# A nanobody against an RNase H type-1 domain protein

The target is an RNase H type-1 domain-containing protein from an unclassified member of the candidate division Zixibacteria, and the sequence shown may be just one of its domains. The site combines strands rich in phenylalanine, a neighbouring helical surface and the C-terminal tail.

Target sequence: MECFFGSYERDGLGVDSKKMLVCFSIPKAGIAFKAPFDGEKMHTEYASLLTLLEFIELNQKLFKGKDLKIFGDNMELVKQINITRTCRYEFSELLKKALDYKQKYNFSLGWIPSDRNPSTTQLFD

Starting nanobody: QVQLVETGGGLVQPGGSLKLSCAASGSDSIIIGMGWYRQAPGKQRELVATMLRRGVSHSEDSVKGRFTISRDNAKNTVYLQMNSLKPEDTAVYYCNASGVGRYSQEYWGQGTQVTVSS

In silico complex, binder last:
Amino acid sequence: MECFFGSYERDGLGVDSKKMLVCFSIPKAGIAFKAPFDGEKMHTEYASLLTLLEFIELNQKLFKGKDLKIFGDNMELVKQINITRTCRYEFSELLKKALDYKQKYNFSLGWIPSDRNPSTTQLFD
Amino acid sequence: QVQLVETGGGLVQPGGSLKLSCAASGSDSIIIGMGWYRQAPGKQRELVATMLRRGVSHSEDSVKGRFTISRDNAKNTVYLQMNSLKPEDTAVYYCNASGVGRYSQEYWGQGTQVTVSS
């Protein structure tokens, strides 16, 4: 089961202020999600991943018997989880949560180019 | 269709406290994100705080340390504890929710007035 996550900066012209969105998508299951989360870029990227992982945890019937392959387009995030297992102090709790999920569910995490990430390139509105 | 109902607004003196509640009902959708926006007269609506699920949250700098967002996922209810209220916190506060589906879905409450005045 291929799952995608990312962040997107919504144009805030007009009535709403500028917003960062957390995003995830599971195209084969017909699932998409976007929500406001106006944190800095890296915080929003971690939030997107952890939100996807919690969705998977709470809906395990959808993923039973399937390999979890998760993709994001932030190379720094992917390296922090797969390689260095270190980050800025501000994100240490989020990284710990992501590593705990990775051990528990044994998902793979890979990088993709941003123009190939359906979580942020497929505009549903 | 999801309906969001806000409660807990009102008139309070500077330095006072209020707790807002918002319950989501009528949904077959999975609600993942819930949060609060506010809009003061003549200003743009701004995000105050959001909670995606289990402790993944963000609050605007102007309310950090004074406002606390929390959630009861079993009741699909989000709360905003507002402490040390200032006149500049006066606004209509709107509940917002985000759900999963073939297309992402965003829902809004009707708003509740919060007025901070001596």

All structures and binding effects described here are inferred by computation, and none has been observed. Residues are numbered sequentially along each chain, without an antibody numbering scheme. Each mutant carries changes in the nanobody and is compared with the template, the best design up to that point.

## The three loops and the aromatic patch

The mutant R102E, E106M, both in CDR3, is far less likely to bind, by the model. In the template, R102 only grazes the target's G30 and A32, and E106 its P36. The mutant has no reliable pose. Together the changes reverse one charge and remove another, but such faint contacts do not explain the effect.

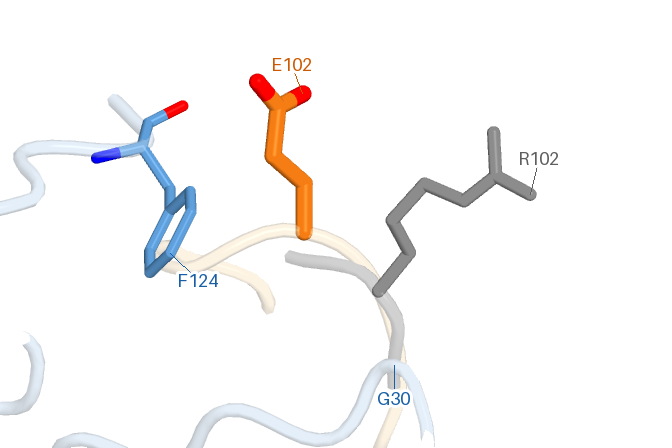
R102E, laid onto the template's pose, with target G30 and F124; old side chains are gray, new ones orange and target residues blue. Only one of the repeated predictions is pictured each time, with dashes for its possible hydrogen bonds; a bond that most other predictions lack is treated as absent in the text.

With L52Y and H58F in CDR2, predicted binding is sharply reduced. L52 packs against the target's V22 and F37, while H58 lies on its F37, D38 and G39 and hydrogen-bonds to the D38 backbone. No dependable pose remains. Tyrosine may be too bulky here, and a phenylalanine side chain cannot make that hydrogen bond; either could contribute.

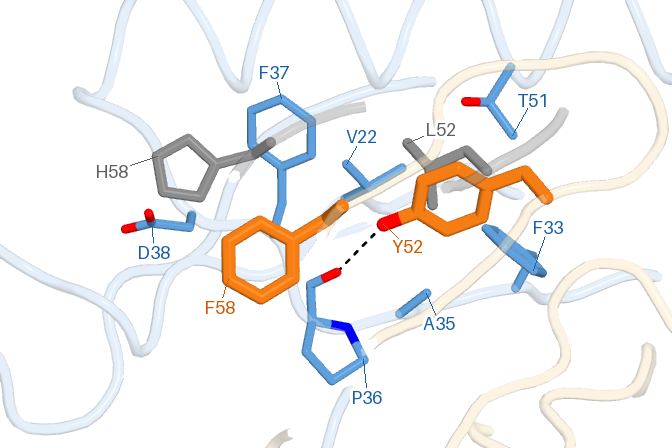
L52Y and H58F with target V22, F33, P36, F37 and D38.

Combining I32L in CDR1 with S104G in CDR3 has a positive predicted effect. Leucine keeps the isoleucine's contacts with the target's aromatic patch, F24, F33 and F55, and also reaches its T51, perhaps because the side chain branches farther out. Glycine gives up the serine's packing on target F33 and K34, merely brushing A32 and F33. The contributions cannot be separated, and both changes enter the template.

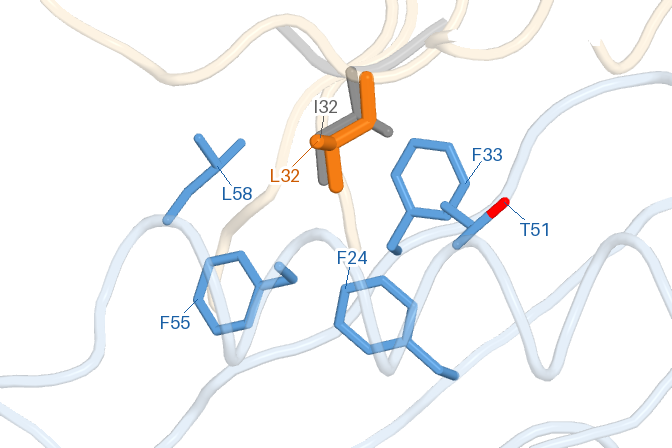
I32L with target F24, F33, T51, F55 and L58.

The mutant L32G, S98T underperforms heavily in silico. Glycine removes the side chain that sits on the aromatic patch. Threonine adds a methyl group in CDR3, where S98 packs on the target's F33 and A35 and hydrogen-bonds to its K34 backbone. The model cannot place this mutant with confidence. Lost hydrophobic packing is a plausible cause, though crowding at 98 is also possible.

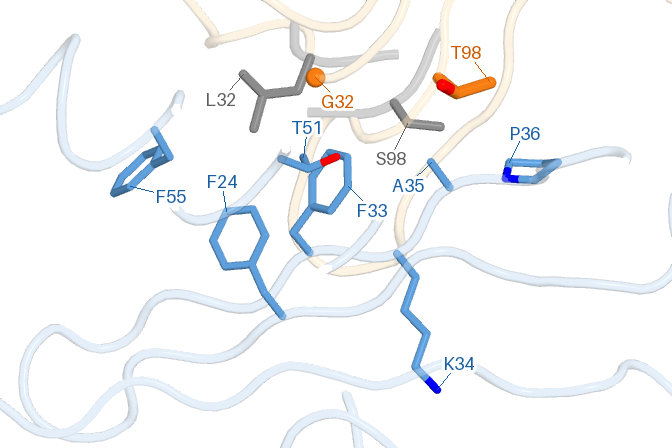
S98T and L32G with target F24, F33, K34, A35 and F55.

The CDR3 pair S98N, R102Q is superior by the score. Asparagine still packs on the target's F33 and A35, without the serine's hydrogen bond, and glutamine touches its G30 and A32 as lightly as arginine does. The gains appear elsewhere: the binder's Y103 backbone bonds to target K34, and its framework E60 forms a salt bridge with target K19. A small resettling of the interface may be responsible. Both changes are carried forward.

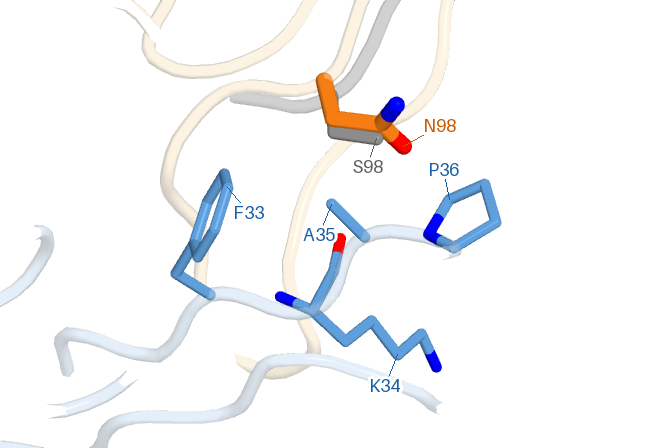
S98N with target F33, K34, A35 and P36.

## CDR2 and the target's C-terminal tail

For G55I with S57T, both in CDR2, predicted binding is improved. Neither original residue has a steady contact. I55 only skims the target's F37 and L94, but T57 packs on its F37, bonds through the hydroxyl to its P36 backbone and pairs backbone to backbone with its D38. Threonine favors extended conformations, which may help this pairing, although isoleucine may also reshape the loop. This mutant becomes the template.

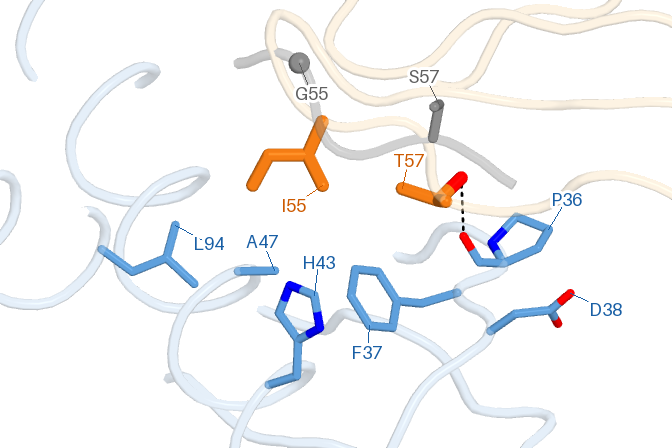
S57T and G55I, with the old binder laid onto the new pose, beside target P36, F37, D38 and L94.

V56A in CDR2 with Y103R in CDR3 leaves predicted binding essentially unchanged. Position 56 makes no steady contact either way. Y103 packs on the target's tail at L123, F124 and D125, and its backbone bonds to K34. Arginine keeps L123, bonds to the Q122 backbone and forms a salt bridge with D125. These gains may offset the lost ring and the loss of both hydrogen bonds from binder T57. The template stays.

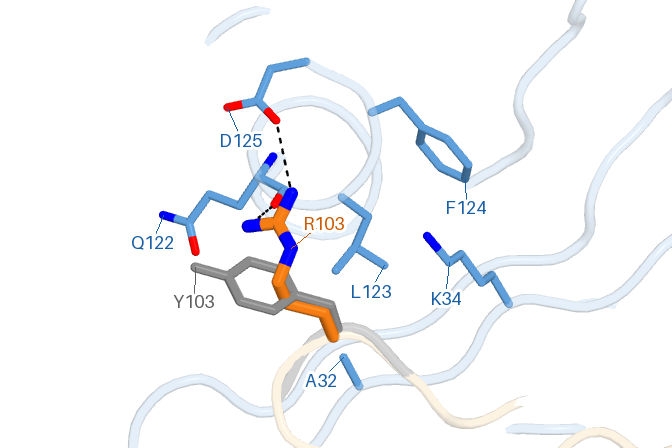
Y103R with target K34, Q122, L123, F124 and D125.

The predicted effect of N98V with Y103I is strongly negative. Valine packs on the target's F33 and A35 much as asparagine does. Isoleucine, however, only brushes its K34 and L123, and the binder's T57 loses both hydrogen bonds. Weaker contact with the tail, with no polar bonds in exchange, is a likely cost, but valine is not tested alone.

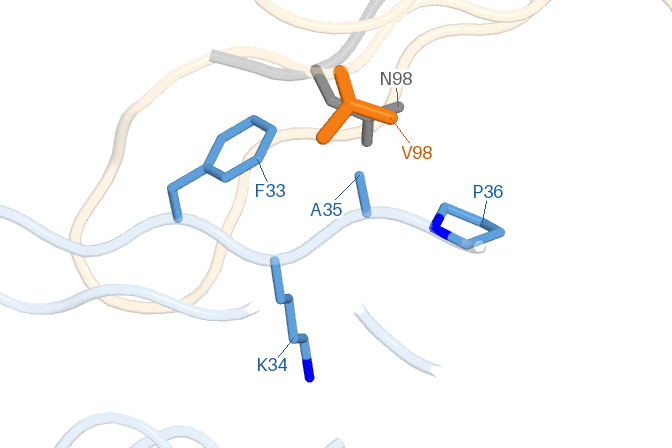
N98V with target F33, K34, A35 and P36.

## CDR3 along the target's strand

The mutant I55D, G101N is markedly inferior by the score. Aspartate loses the isoleucine's light contacts. Asparagine loses the backbone hydrogen bond between G101 and the target's A32, and only grazes its G30. The pose shifts, breaking the salt bridge from binder R53 to target E54. Glycine may permit a close approach to the strand that a side chain obstructs.

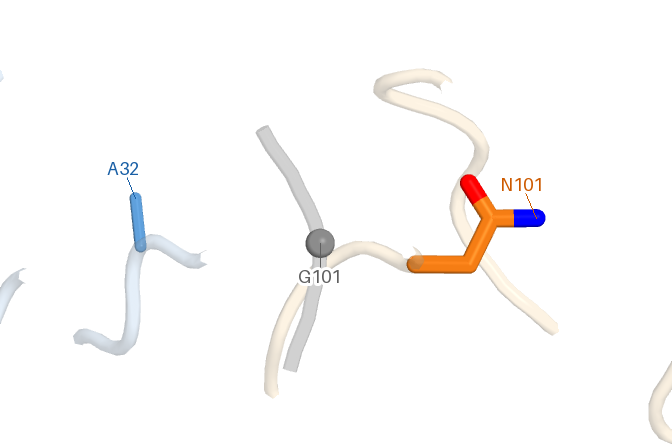
G101N with target A32.

With I30R in CDR1 and G104I in CDR3, the nanobody is much less likely to bind, by the model. Arginine loses the faint contacts of I30 with the target's F55, L58 and N59, while I104 gains packing on its F124. Meanwhile the binder's T57 and H58 lose their hydrogen bonds to target P36 and D38. The new hydrophobic contact seems to come at the expense of the fit in CDR2.

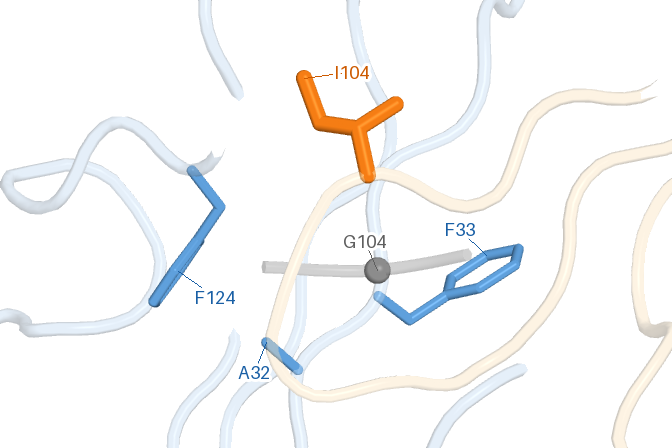
G104I with target A32, F33 and F124.

The mutant Q102R, Y103R performs about as well as the template in silico and is not adopted. Position 102 remains at the fringe of the target's G30 and A32. R103 gives up the tyrosine's contacts with target K34 and F124, but packs on L123 and D125 and bonds to the Q122 and L123 backbones. Arginine's reach and multiple hydrogen-bond donors again appear to suit the tail.

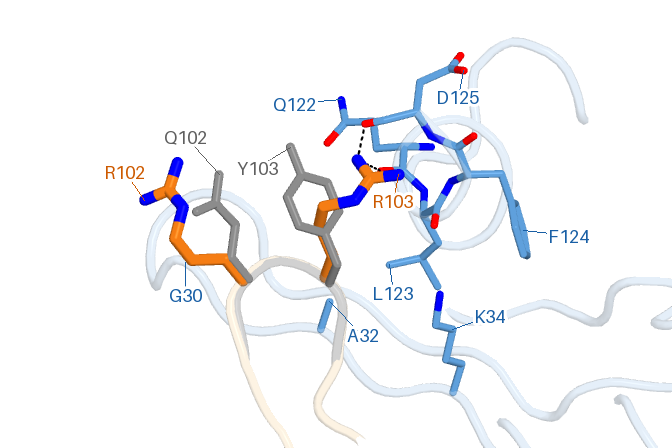
Y103R and Q102R with target G30, A32, K34 and Q122 to D125.

## The hydrophobic centre and its borders

L32I with L52S greatly reduces predicted binding. In the template, L32 covers the aromatic patch and L52 packs on the target's F33; the mutant finds no credible pose. The starting design accommodates isoleucine at 32, so suspicion falls on the small, polar serine, which would leave F33 less covered. The two are not tested separately here.

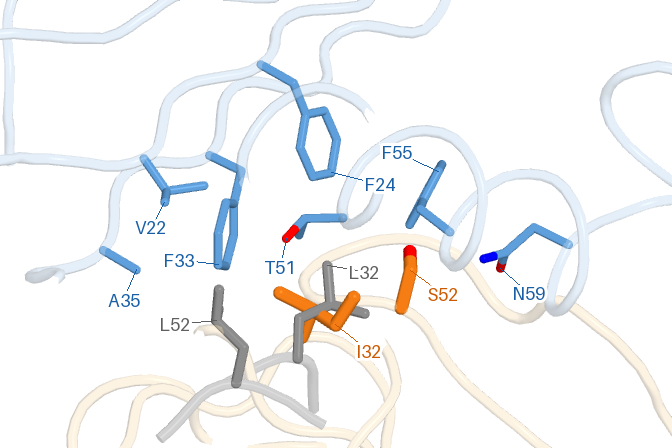
L32I and L52S with target V22, F24, F33, T51 and F55.

T57S with H58Y has a roughly neutral predicted effect, so the template is retained. Serine loses the threonine's bond to the target's P36, but packs on its F37 and D38 and bonds to the D38 backbone. Tyrosine gives up the histidine's hydrogen bond to D38 and scarcely touches it. The binder's T50 picks up the P36 bond and, with L52, packs on target F37, which may compensate.

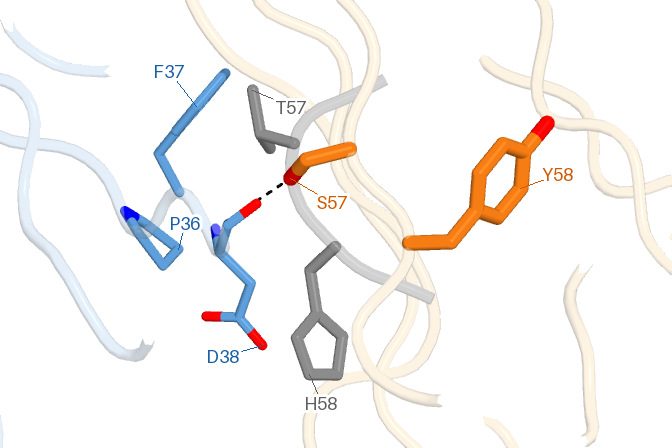
T57S and H58Y with target P36, F37 and D38.

T57S paired with N98G underperforms by a wide margin in silico. This time S57 keeps only its packing on the target's F37, and binder H58 loses hold of target D38. Glycine loses the asparagine's packing on target A35 and barely reaches F33. Since T57S is tolerated in the preceding mutant, removing the side chain at 98 is the likelier cause.

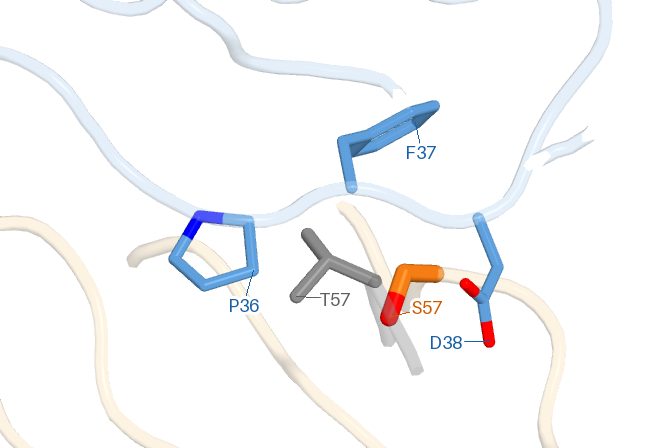
T57S with target P36, F37 and D38.

For G101E with Y103F, the predicted effect is severely negative. Glutamate loses the glycine's backbone bond to the target's A32. Phenylalanine only brushes A32, losing the tail and the bond to target K34. Both the added bulk at 101 and the missing hydroxyl at 103 could matter, though the lost A32 bond echoes G101N.

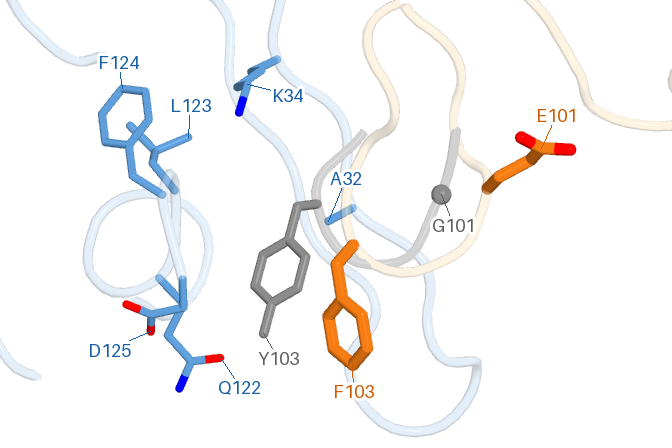
Y103F and G101E with target A32, K34 and Q122 to D125.

The mutant L32F, Y103K is inferior by the score. Phenylalanine keeps the target's F33, T51 and F55 and adds its E54 and L58, but loses F24. Lysine forms a salt bridge with target D125, without the tyrosine's packing or its bond to K34. A wider footprint at 32 and an ion pair at 103 apparently do not repay these losses.

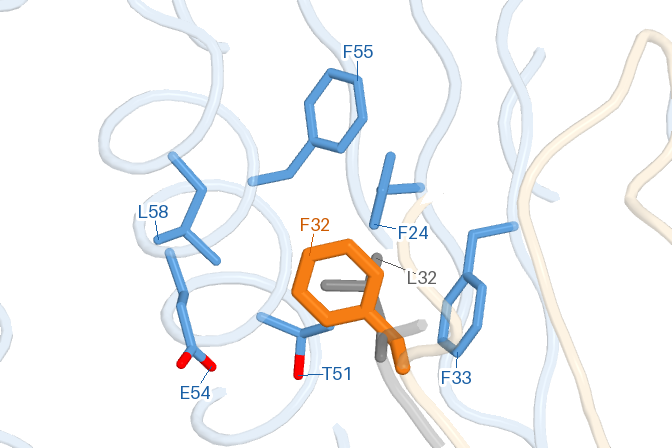
L32F with target F24, F33, T51, E54, F55 and L58.

## What the target wants from a binder

The best design carries I32L, G55I, S57T, S98N, R102Q and S104G. It is far superior to the starting nanobody by the score, and its interface is predicted with confidence.

Final nanobody: QVQLVETGGGLVQPGGSLKLSCAASGSDSIILGMGWYRQAPGKQRELVATMLRRIVTHSEDSVKGRFTISRDNAKNTVYLQMNSLKPEDTAVYYCNANGVGQYGQEYWGQGTQVTVSS

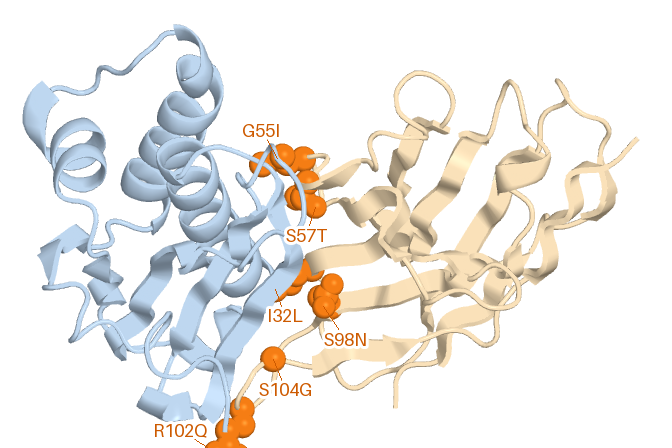
The final complex, with the target pale blue, the binder pale orange and side chains that differ from the start as orange spheres.

Because changes come in pairs, preferences at single positions are inferences. The predictions favor medium-sized aliphatic side chains on the target's aromatic patch, supplied by the binder's L32, L52 and V100, with N98 resting on target F33 and A35. Around this centre they favor hydrogen bonds along the target's strand: binder G101 to its A32, T57 to its P36 and D38, and H58 to its D38. The binder's R53 and R54 complement the target's E54. Position 103 suits tyrosine or arginine, long side chains that can both pack on the tail and offer polar groups.

The predictions discourage glycine at 32 or 98, serine or tyrosine at 52, a side chain at 101, bulk at 104 and a purely nonpolar residue at 103. Above all, they favor keeping the hydrophobic centre covered while CDR2 and CDR3 stay close enough to bond along the target's strand.